The target was the bacterial sulfur carrier protein ThiS: MNILLNGQPTTLPETATVLTAVEHLHGSSLAQEDTRRGIAIARNQTVIPRSTWQDTPLAEGDTLEVITAVQGG

The starting binder was an antibody Fv: VH: QVQLKESGPGLVAPSQSLSITCTVSGFSLTSYTVNWIRQPPGKGLEWLGMIYSGGATRYNSALKSRLSITKDNSKSQVFLKMNSLQTDDTARYYCARGNSPSSNEGVFGYWGQGTLVTVSA VL: DIQMTQTTSSLSASLGDRVTISCRASHDVRNYLNWYQQKPDGTLKLLIYYTSNLQSGVPSRFSGSGSGTDYSLTISNLEQEDVATYFCQQTLYLPLTFGGGTKLEIK

Predicted starting complex, target first:
Amino acid sequence: MNILLNGQPTTLPETATVLTAVEHLHGSSLAQEDTRRGIAIARNQTVIPRSTWQDTPLAEGDTLEVITAVQGG
Amino acid sequence: QVQLKESGPGLVAPSQSLSITCTVSGFSLTSYTVNWIRQPPGKGLEWLGMIYSGGATRYNSALKSRLSITKDNSKSQVFLKMNSLQTDDTARYYCARGNSPSSNEGVFGYWGQGTLVTVSA
Amino acid sequence: DIQMTQTTSSLSASLGDRVTISCRASHDVRNYLNWYQQKPDGTLKLLIYYTSNLQSGVPSRFSGSGSGTDYSLTISNLEQEDVATYFCQQTLYLPLTFGGGTKLEIK
Repeated sequence: MNILLNGQPTTLPETATVLTAVEHLHGSSLAQEDTRRGIAIARNQTVIPRSTWQDTPLAEGDTLEVITAVQGG
Repeated sequence: QVQLKESGPGLVAPSQSLSITCTVSGFSLTSYTVNWIRQPPGKGLEWLGMIYSGGATRYNSALKSRLSITKDNSKSQVFLKMNSLQTDDTARYYCARGNSPSSNEGVFGYWGQGTLVTVSA
Repeated sequence: DIQMTQTTSSLSASLGDRVTISCRASHDVRNYLNWYQQKPDGTLKLLIYYTSNLQSGVPSRFSGSGSGTDYSLTISNLEQEDVATYFCQQTLYLPLTFGGGTKLEIK
């Protein structure tokens, strides 16, 4: 399945979820490190709650974007 | 030690329903996918479906109308139900865990031993 | 559905041999290709994932290669414990599909 991940064409298995794509973008550590920073993910311009990333299957042509929700400070 | 173990009825009459339980240990069902695969005697492997860590399911479209996969995270159990059994549903049924928590959902890193289900009048 | 073909259903070799098992996909699977070993008692084990990655605990005499539609599993220095049936699996498309298997025997 082909998606756009932060503007980059990316091929993922049809079993992939939003969480799969997030791990692909930054390697295995993204979900652990960025939990504290309030990272959000939009799929096709709709924000996907973090609690549902592992349960939100992706589809051919989906566009995923990382949104930085909070810049603490 | 990651372990999966299938428990099923052994013998089932045609037109009845199959229920198989996969009991897991050494990992949490909230962290990994579980897949169901079957193998008719002397034949190859057929993927039936999967349940994601959060509870979503995907099914082999050829069988989707007859299949249900559910789980109970607190009991460490995954359930396969298949309706309207016929003799060609005779097979060894396996459960298998995905190889990693966030990727490789369809890569079966750990397998149960399988349970034989015979569909016979 | 993506059809996975292992044209050799059975093969016989001697201890210490190098054997190669082939797998062809009906469509490009972009290296999303795994290999499994099934022992005669029915137990299954992952050997190789994503074409060439050796699963932890699998002996280094197993290796995988290929791309596109054509993939191979190679077993060097064949041992008695390698008597088994070997299946390829593609994971790019649903349903997940397996090859028909190649049964390996020792002469």

The site on ThiS comprised loop residues P13, E14, T15, T17, Q54, D55, P57 and L58, strand residues M1, T11 and L12, and helix residues L19, T20 and E23. Antibody residues are labelled VH or VL and numbered sequentially along each chain. All structures and binding effects here were computed rather than measured, so however reasonable they look, they remain predictions.

## Mutant 1

VH T33A, VH S53T and VL L92M were made on the starting design. VH T33 had no steady target contact, VH S53 hydrogen-bonded to ThiS Q54, and VL L92 shared a backbone hydrogen bond with ThiS E14.

The combination was predicted to strengthen binding and became the running best. VL M92 kept its bond and lay against ThiS T11, L12 and P13, VH T53 traded its bond for packing on ThiS Q54, and VH A33 made no steady contact. Added packing may have outweighed lost contacts with ThiS T15 and T20, but no mutation was isolated.

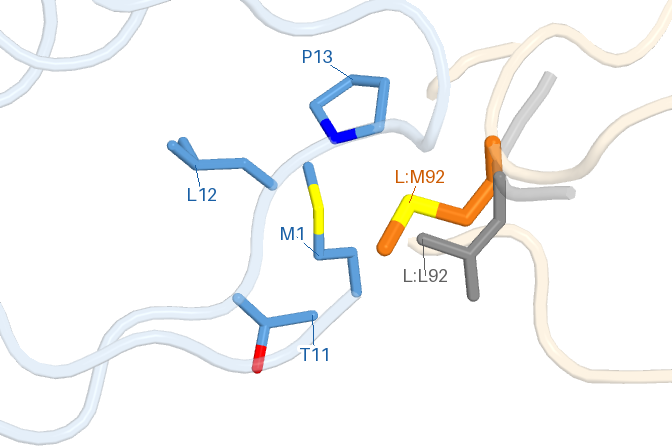
VL L92M beside ThiS M1, T11, L12 and P13, with the old side chain gray, the new one orange and target residues blue. Only one of the repeated predictions is pictured each time, with dashes for its possible hydrogen bonds; the discussion ignores those that don't recur across predictions.

## Mutant 2

VH Y52Q, G54D and R58S all altered CDR-H2. VH Y52 had hydrogen-bonded to the ThiS T15 backbone and rested on ThiS T17 and P57. The VH G54 backbone had bonded to ThiS D55, and VH R58 to the ThiS E14 backbone.

Predicted binding weakened greatly, and the mutant was dropped. No reliable pose emerged, leaving the new contacts unknown. Losing the aromatic ring, or placing an acid near ThiS D55, could have been responsible.

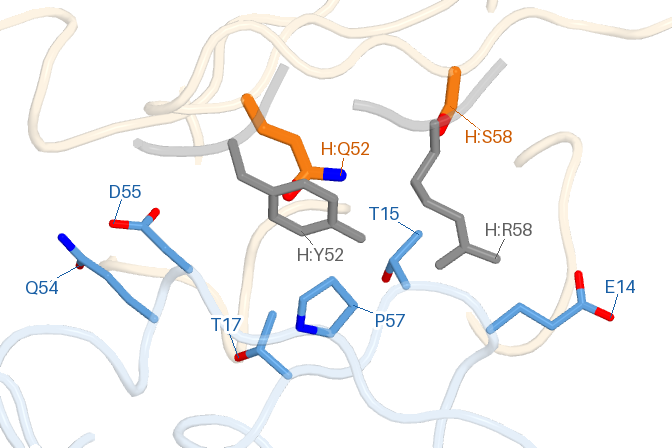
VH Y52Q and R58S with ThiS E14, T15, T17, D55 and P57.

## Mutant 3

This mutant combined VH S31R, G54A and E105P. VH S31 had grazed ThiS Q54, the VH G54 backbone had bonded to ThiS D55, and VH E105 had brushed ThiS T15 and T20.

It was predicted to weaken binding and was set aside. VH R31 still only grazed ThiS Q54, VH A54 packed on ThiS D55 without the hydrogen bond, and VH P105 met ThiS T15. The missing bond or a proline-constrained CDR-H3 may have been the cost.

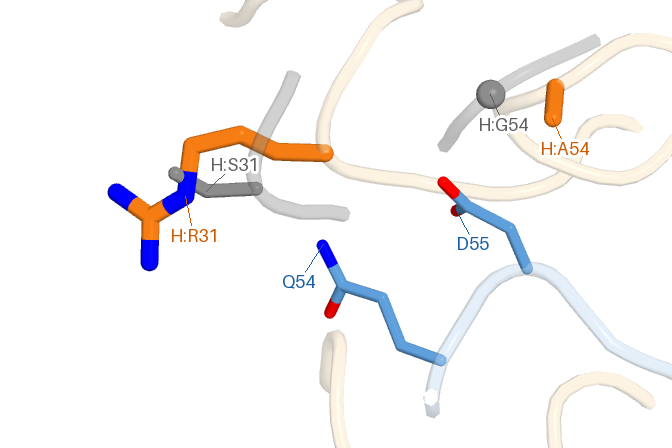
VH G54A and S31R near ThiS Q54 and D55.

## Mutant 4

VH G55K and VL R30K came with the reversion VL M92L. The VH G55 backbone had bonded to ThiS D55, and VL R30 had rested on ThiS T11. VL M92 had covered ThiS T11 to P13 and bonded to ThiS E14.

With binding predicted to strengthen, this became the running best. Both backbone bonds survived, although VL L92 lost the methionine's packing and VL K30 only skimmed ThiS T11. VH M50 and Y52 gained packing on ThiS T15, and VH A56 on ThiS D55. A closer CDR-H2 fit may explain the gain, perhaps helped by the positive VH K55 near acidic ThiS D55, though no salt bridge appeared.

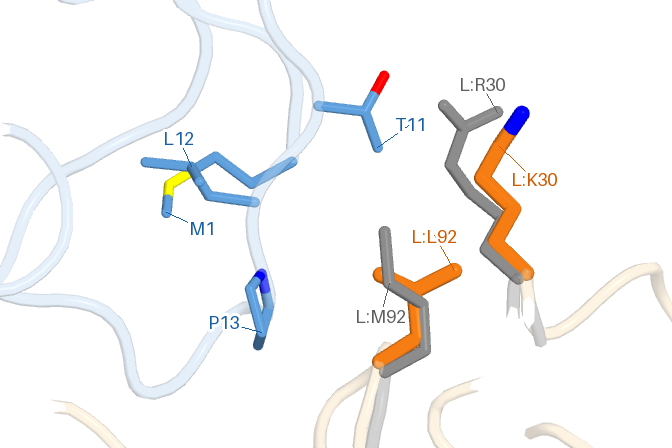
VL M92L and R30K beside ThiS M1, T11, L12 and P13.

## Mutant 5

VH S102V and E105L changed CDR-H3. VH S102 had packed on ThiS L19 and hydrogen-bonded to ThiS E23, while VH E105 had made only glancing contact with ThiS T15, T17 and T20.

The pair was predicted to strengthen binding and was carried forward as the running best. VH V102 lay against ThiS L19 and E23, its backbone bonding to ThiS T20, and VH L105 settled on ThiS T15. Nonpolar side chains probably suited the leucine and threonine methyl groups here, and removing a glutamate may have helped against an acidic site.

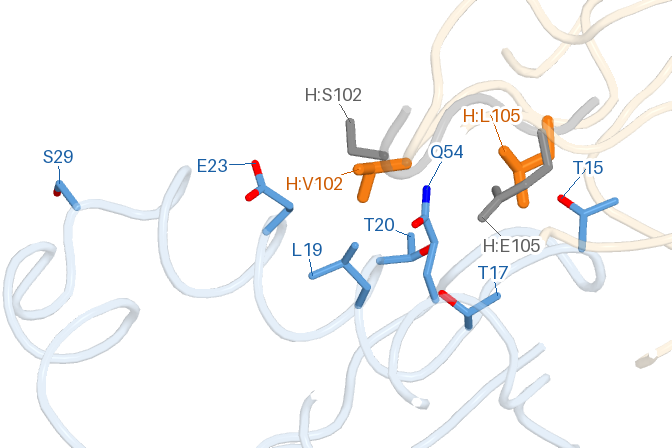
VH S102V and E105L with ThiS T15, T17, L19, T20 and E23.

## Mutant 6

The mutations were VH G106Q, VL T91Y and VL L94R. VH G106 and VL T91 had lightly touched ThiS T15 and P13, respectively. VL L94 had packed on ThiS E14 and bonded to it through its backbone.

Weaker binding was predicted, so the running best stood. VH Q106 packed on ThiS T15, VL Y91 packed on ThiS P13, and VL R94 kept the leucine's contacts. However, VH L105 lost its packing on ThiS T15, suggesting that the added bulk displaced a useful neighbour.

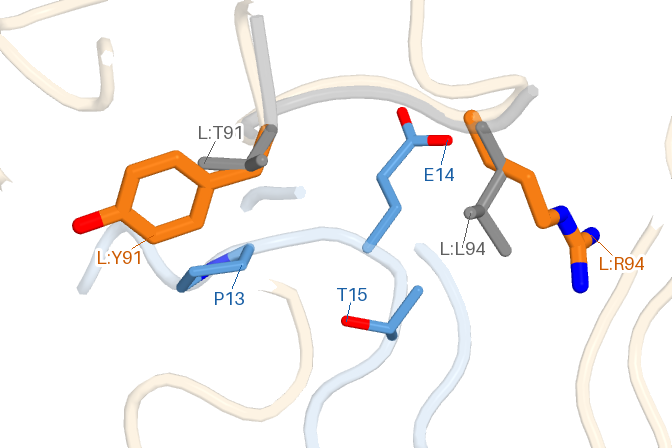
VL L94R and T91Y near ThiS P13, E14 and T15.

## Mutant 7

VH S31D and VL L92F accompanied the reversion VH V102S. The backbones of VH S31, VH V102 and VL L92 had bonded to ThiS Q54, T20 and E14, respectively, and VH V102 had also packed on ThiS L19 and E23.

Predicted binding was essentially unchanged, and nothing was adopted. All these backbone bonds persisted, which may explain the tolerance. VH S102 stayed on ThiS L19 and regained its bond to ThiS E23, while VL F92 covered ThiS T11 to P13. Valine therefore seemed dispensable at VH 102, unless the other mutations offset its loss.

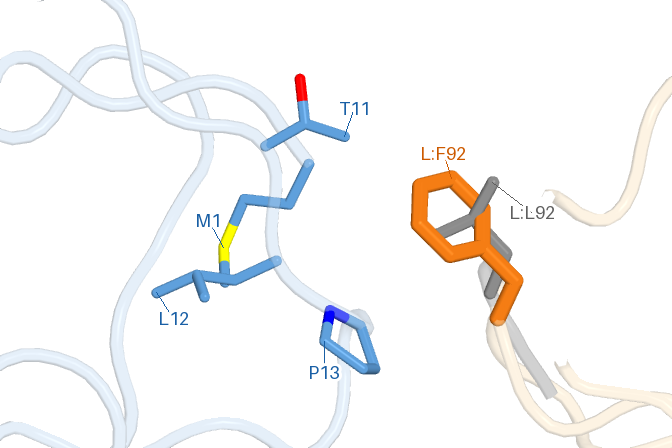
VL L92F beside ThiS M1, T11, L12 and P13.

## Mutant 8

VH R58Y, VH G106P and VL Y32W were tried together. VH R58 had by then only skirted ThiS E14, P57 and L58, VH G106 had grazed ThiS T15, and VL Y32 had rested on ThiS P13.

They were predicted to weaken binding sharply and were discarded. VL W32 bonded to the ThiS T11 backbone and packed on ThiS L12, P13 and H24. VH Y58 reached ThiS T15, which VH P106 only grazed. Meanwhile VH S31 lost its bond to ThiS Q54, and VH Y52 left ThiS D55 and P57. The larger ring or the proline may have shifted the target away from VH.

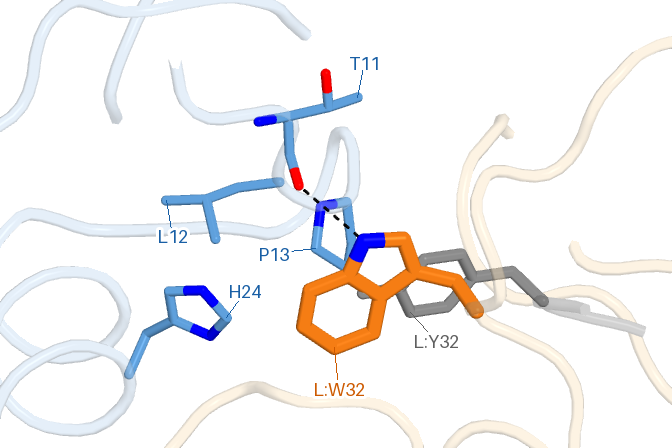
VL Y32W with ThiS T11, L12, P13 and H24.

## Mutant 9

Here VL Y32W was joined by VH Y52T and VL L96S. VH Y52 had bonded to the ThiS T15 backbone and spanned ThiS T15, T17, D55 and P57. VL Y32 had packed on ThiS P13, and VL L96 had brushed ThiS T15.

A large weakening of binding was predicted, and the running best stayed. The pose was too uncertain to assign contacts. Threonine was probably too short to bridge the target's loops, though the VL mutations may have contributed.

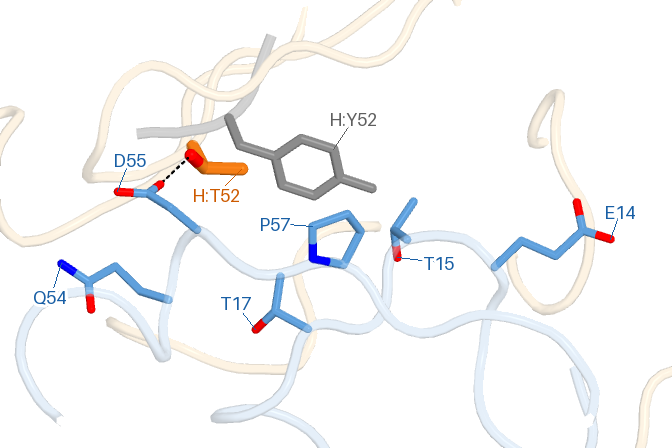
VH Y52T facing ThiS T15, T17, D55 and P57.

## Mutant 10

VH Y52R and VL Y32W replaced the tyrosine bridging ThiS T15, T17, D55 and P57 and the one resting on ThiS P13.

The mutant was rejected, with binding predicted to weaken markedly. VH R52 kept only the bond and packing at ThiS T15, and VL W32 engaged ThiS T11 to P13. VH T53 gained a bond to ThiS D55 and VH N104 one to ThiS T15, but VH K55 and A56 lost their backbone bonds to ThiS D55. Arginine apparently could not replace the ring in seating CDR-H2, although the tryptophan's share was not separated.

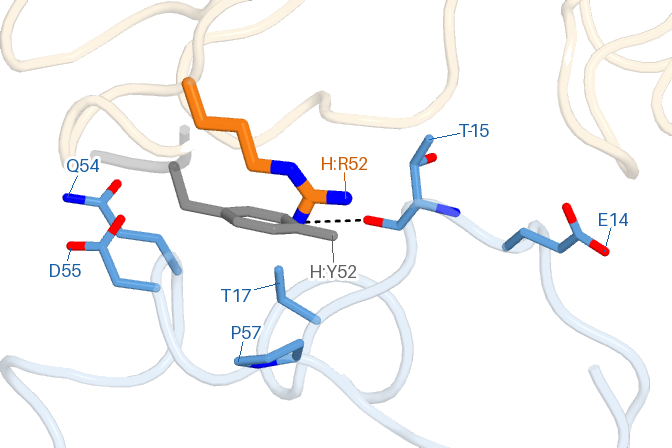
VH Y52R facing ThiS T15, T17, D55 and P57.

## Mutant 11

This mutant carried VL K30R, Y93A and L94Y. VL K30 had skimmed ThiS T11. VL Y93 and L94 had both packed on ThiS E14, and the VL L94 backbone had bonded to it.

Binding was predicted to weaken severely, and the mutations were not kept. No dependable pose was found. Since earlier running bests had carried VL R30, the likelier cause was disturbed packing around ThiS E14.

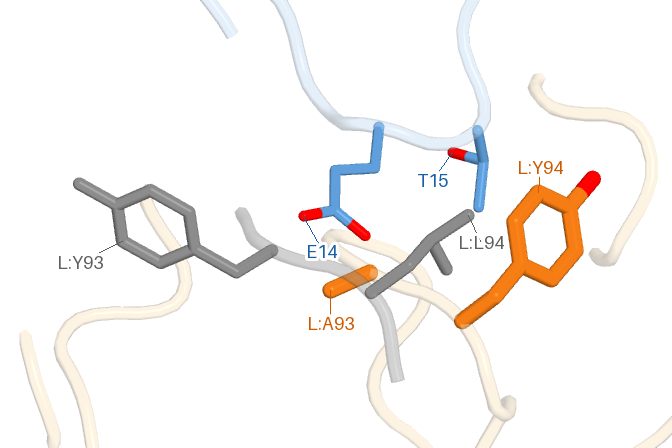
VL L94Y and Y93A near ThiS E14 and T15.

## Mutant 12

VH K55Y and VL L92M changed residues whose backbones had bonded to ThiS D55 and E14, respectively.

The prediction showed no appreciable change in binding, leaving the running best in place. Both bonds held, VL M92 packed on ThiS T11 and L12, and VL K30 moved onto ThiS T11. Both positions seemed to work mainly through the backbone, with no clear need for a positive charge at VH 55.

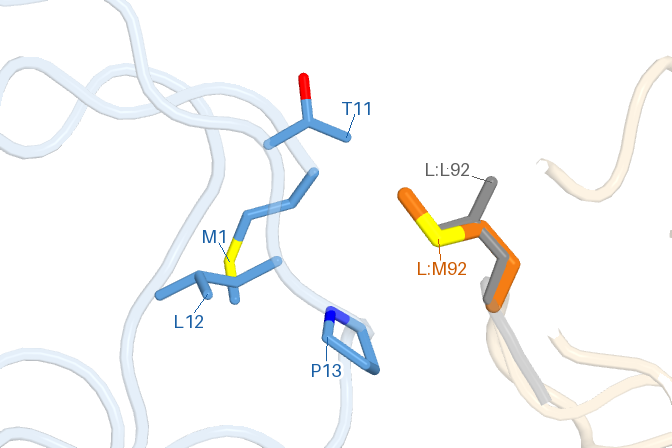
VL L92M beside ThiS M1, T11, L12 and P13.

## Mutant 13

VH G106D was paired with VL L94P. The glycine had grazed ThiS T15, and the leucine had held ThiS E14 by packing and a backbone hydrogen bond.

This pair was predicted to weaken binding greatly and was dropped. VL P94 still packed on ThiS E14 but, lacking a backbone NH, lost the bond. VH D106 packed on ThiS T15, and VH R58 gained a salt bridge to ThiS E14. The lost bond, or an acid crowding the glycine's place, probably outweighed these gains.

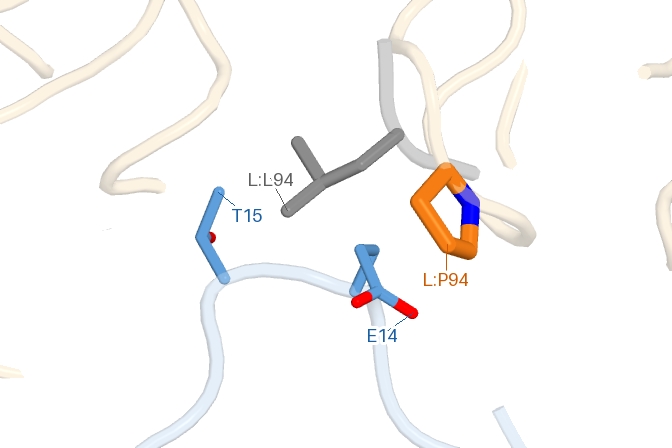
VL L94P near ThiS E14 and T15.

## Mutant 14

VH G54V and VL L92F enlarged residues whose backbones had bonded to ThiS D55 and E14, respectively.

Predicted binding stayed about level, and neither was adopted. Both bonds remained, with VH V54 packing on ThiS D55 and VL F92 on ThiS T11 and P13, while VH Y52 lost packing on ThiS T15. VH 54 apparently had room for a side chain, so size alone was unlikely to explain mutant 3.

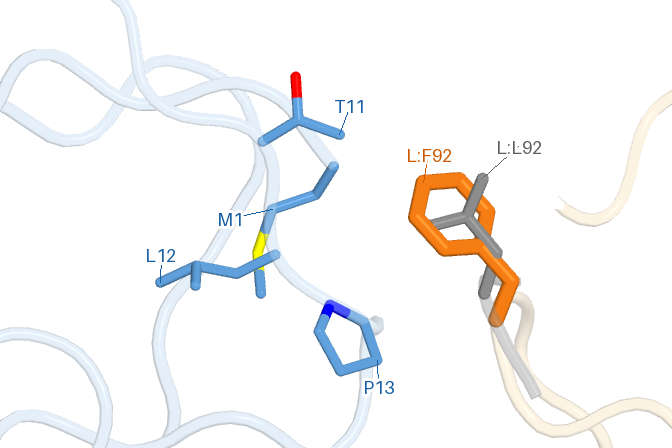
VL L92F beside ThiS M1, T11, L12 and P13.

## Mutant 15

VH R58S was combined with VH P101I. The arginine had lain loosely near ThiS E14, P57 and L58, and the proline's backbone had bonded to ThiS Q54.

The mutations were predicted to weaken binding and were left behind. VH I101 kept the bond, VH S58 made no lasting contact, and VH Y52 lost packing on ThiS T15. These small shifts did not clearly explain the result; lost charge attraction or a looser CDR-H3 was possible.

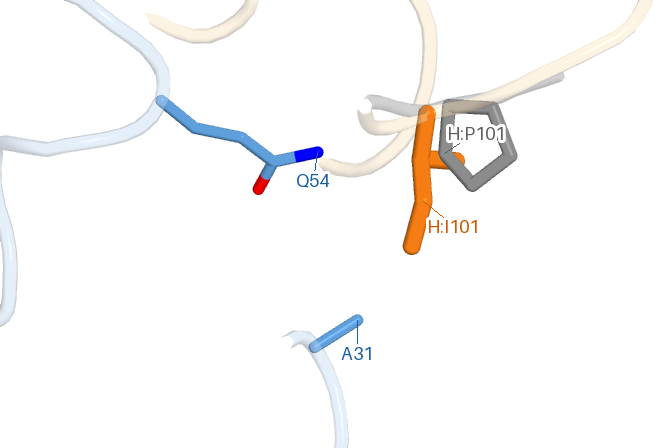
VH P101I near ThiS A31 and Q54.

## Mutant 16

In VH S31Y and Y52L, the old serine's backbone had bonded to ThiS Q54. The old tyrosine had bonded to the ThiS T15 backbone and spanned ThiS T15, T17, D55 and P57.

Binding was predicted to weaken, and the running best was retained. VH Y31 kept its backbone bond and added a bond to ThiS Q32. VH L52 packed on ThiS D55 and P57 but lost ThiS T15 and T17, probably because leucine lacked tyrosine's reach and hydroxyl.

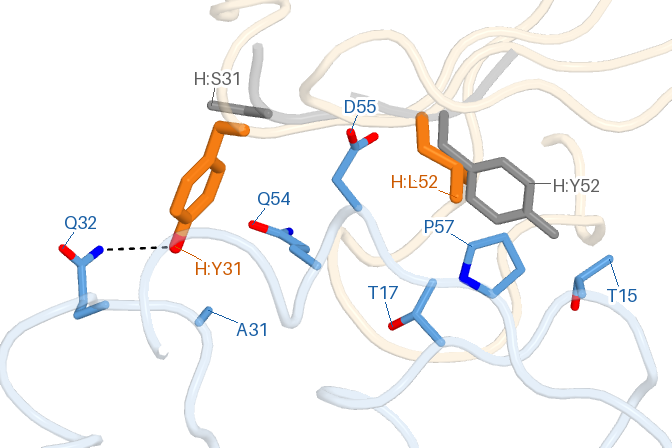
VH Y52L and S31Y with ThiS T15, T17, Q32, Q54, D55 and P57.

## What the predictions favored

The best design overall was mutant 5: VH: QVQLKESGPGLVAPSQSLSITCTVSGFSLTSYAVNWIRQPPGKGLEWLGMIYTGKATRYNSALKSRLSITKDNSKSQVFLKMNSLQTDDTARYYCARGNSPVSNLGVFGYWGQGTLVTVSA VL: DIQMTQTTSSLSASLGDRVTISCRASHDVKNYLNWYQQKPDGTLKLLIYYTSNLQSGVPSRFSGSGSGTDYSLTISNLEQEDVATYFCQQTLYLPLTFGGGTKLEIK

It carried VH T33A, S53T, G55K, S102V and E105L, plus VL R30K. It had a confidently modelled interface and was predicted to bind far more strongly than the start.

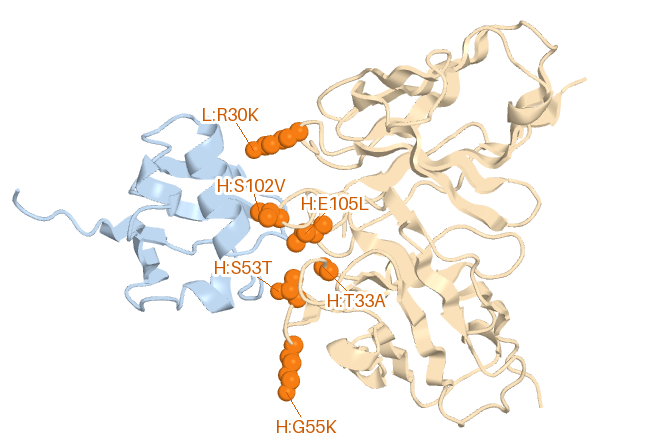
The final complex, with ThiS pale blue, the Fv pale orange and side chains that differ from the start as orange spheres.

The predictions favored tyrosine at VH 52 to bridge the ThiS T15 and D55 loops, with the VH 54 to 56 backbone bonding to ThiS D55. Around ThiS E14, they favored backbone bonds from VL 92 and 94 and packing by VL Y93 and L94. Tyrosine at VL 32 suited ThiS P13, and nonpolar VH V102 and L105 together suited ThiS L19 and T15. Leucine, methionine and phenylalanine all seemed acceptable at VL 92, as did lysine and tyrosine at VH 55.

The predictions disfavored proline at VL 94, tryptophan at VL 32, and every tested replacement of VH Y52, R58 or G106, though each was tried only alongside other mutations. Extra contacts generally brought no predicted gain when they came at the expense of the existing hold on ThiS E14, T15 or D55.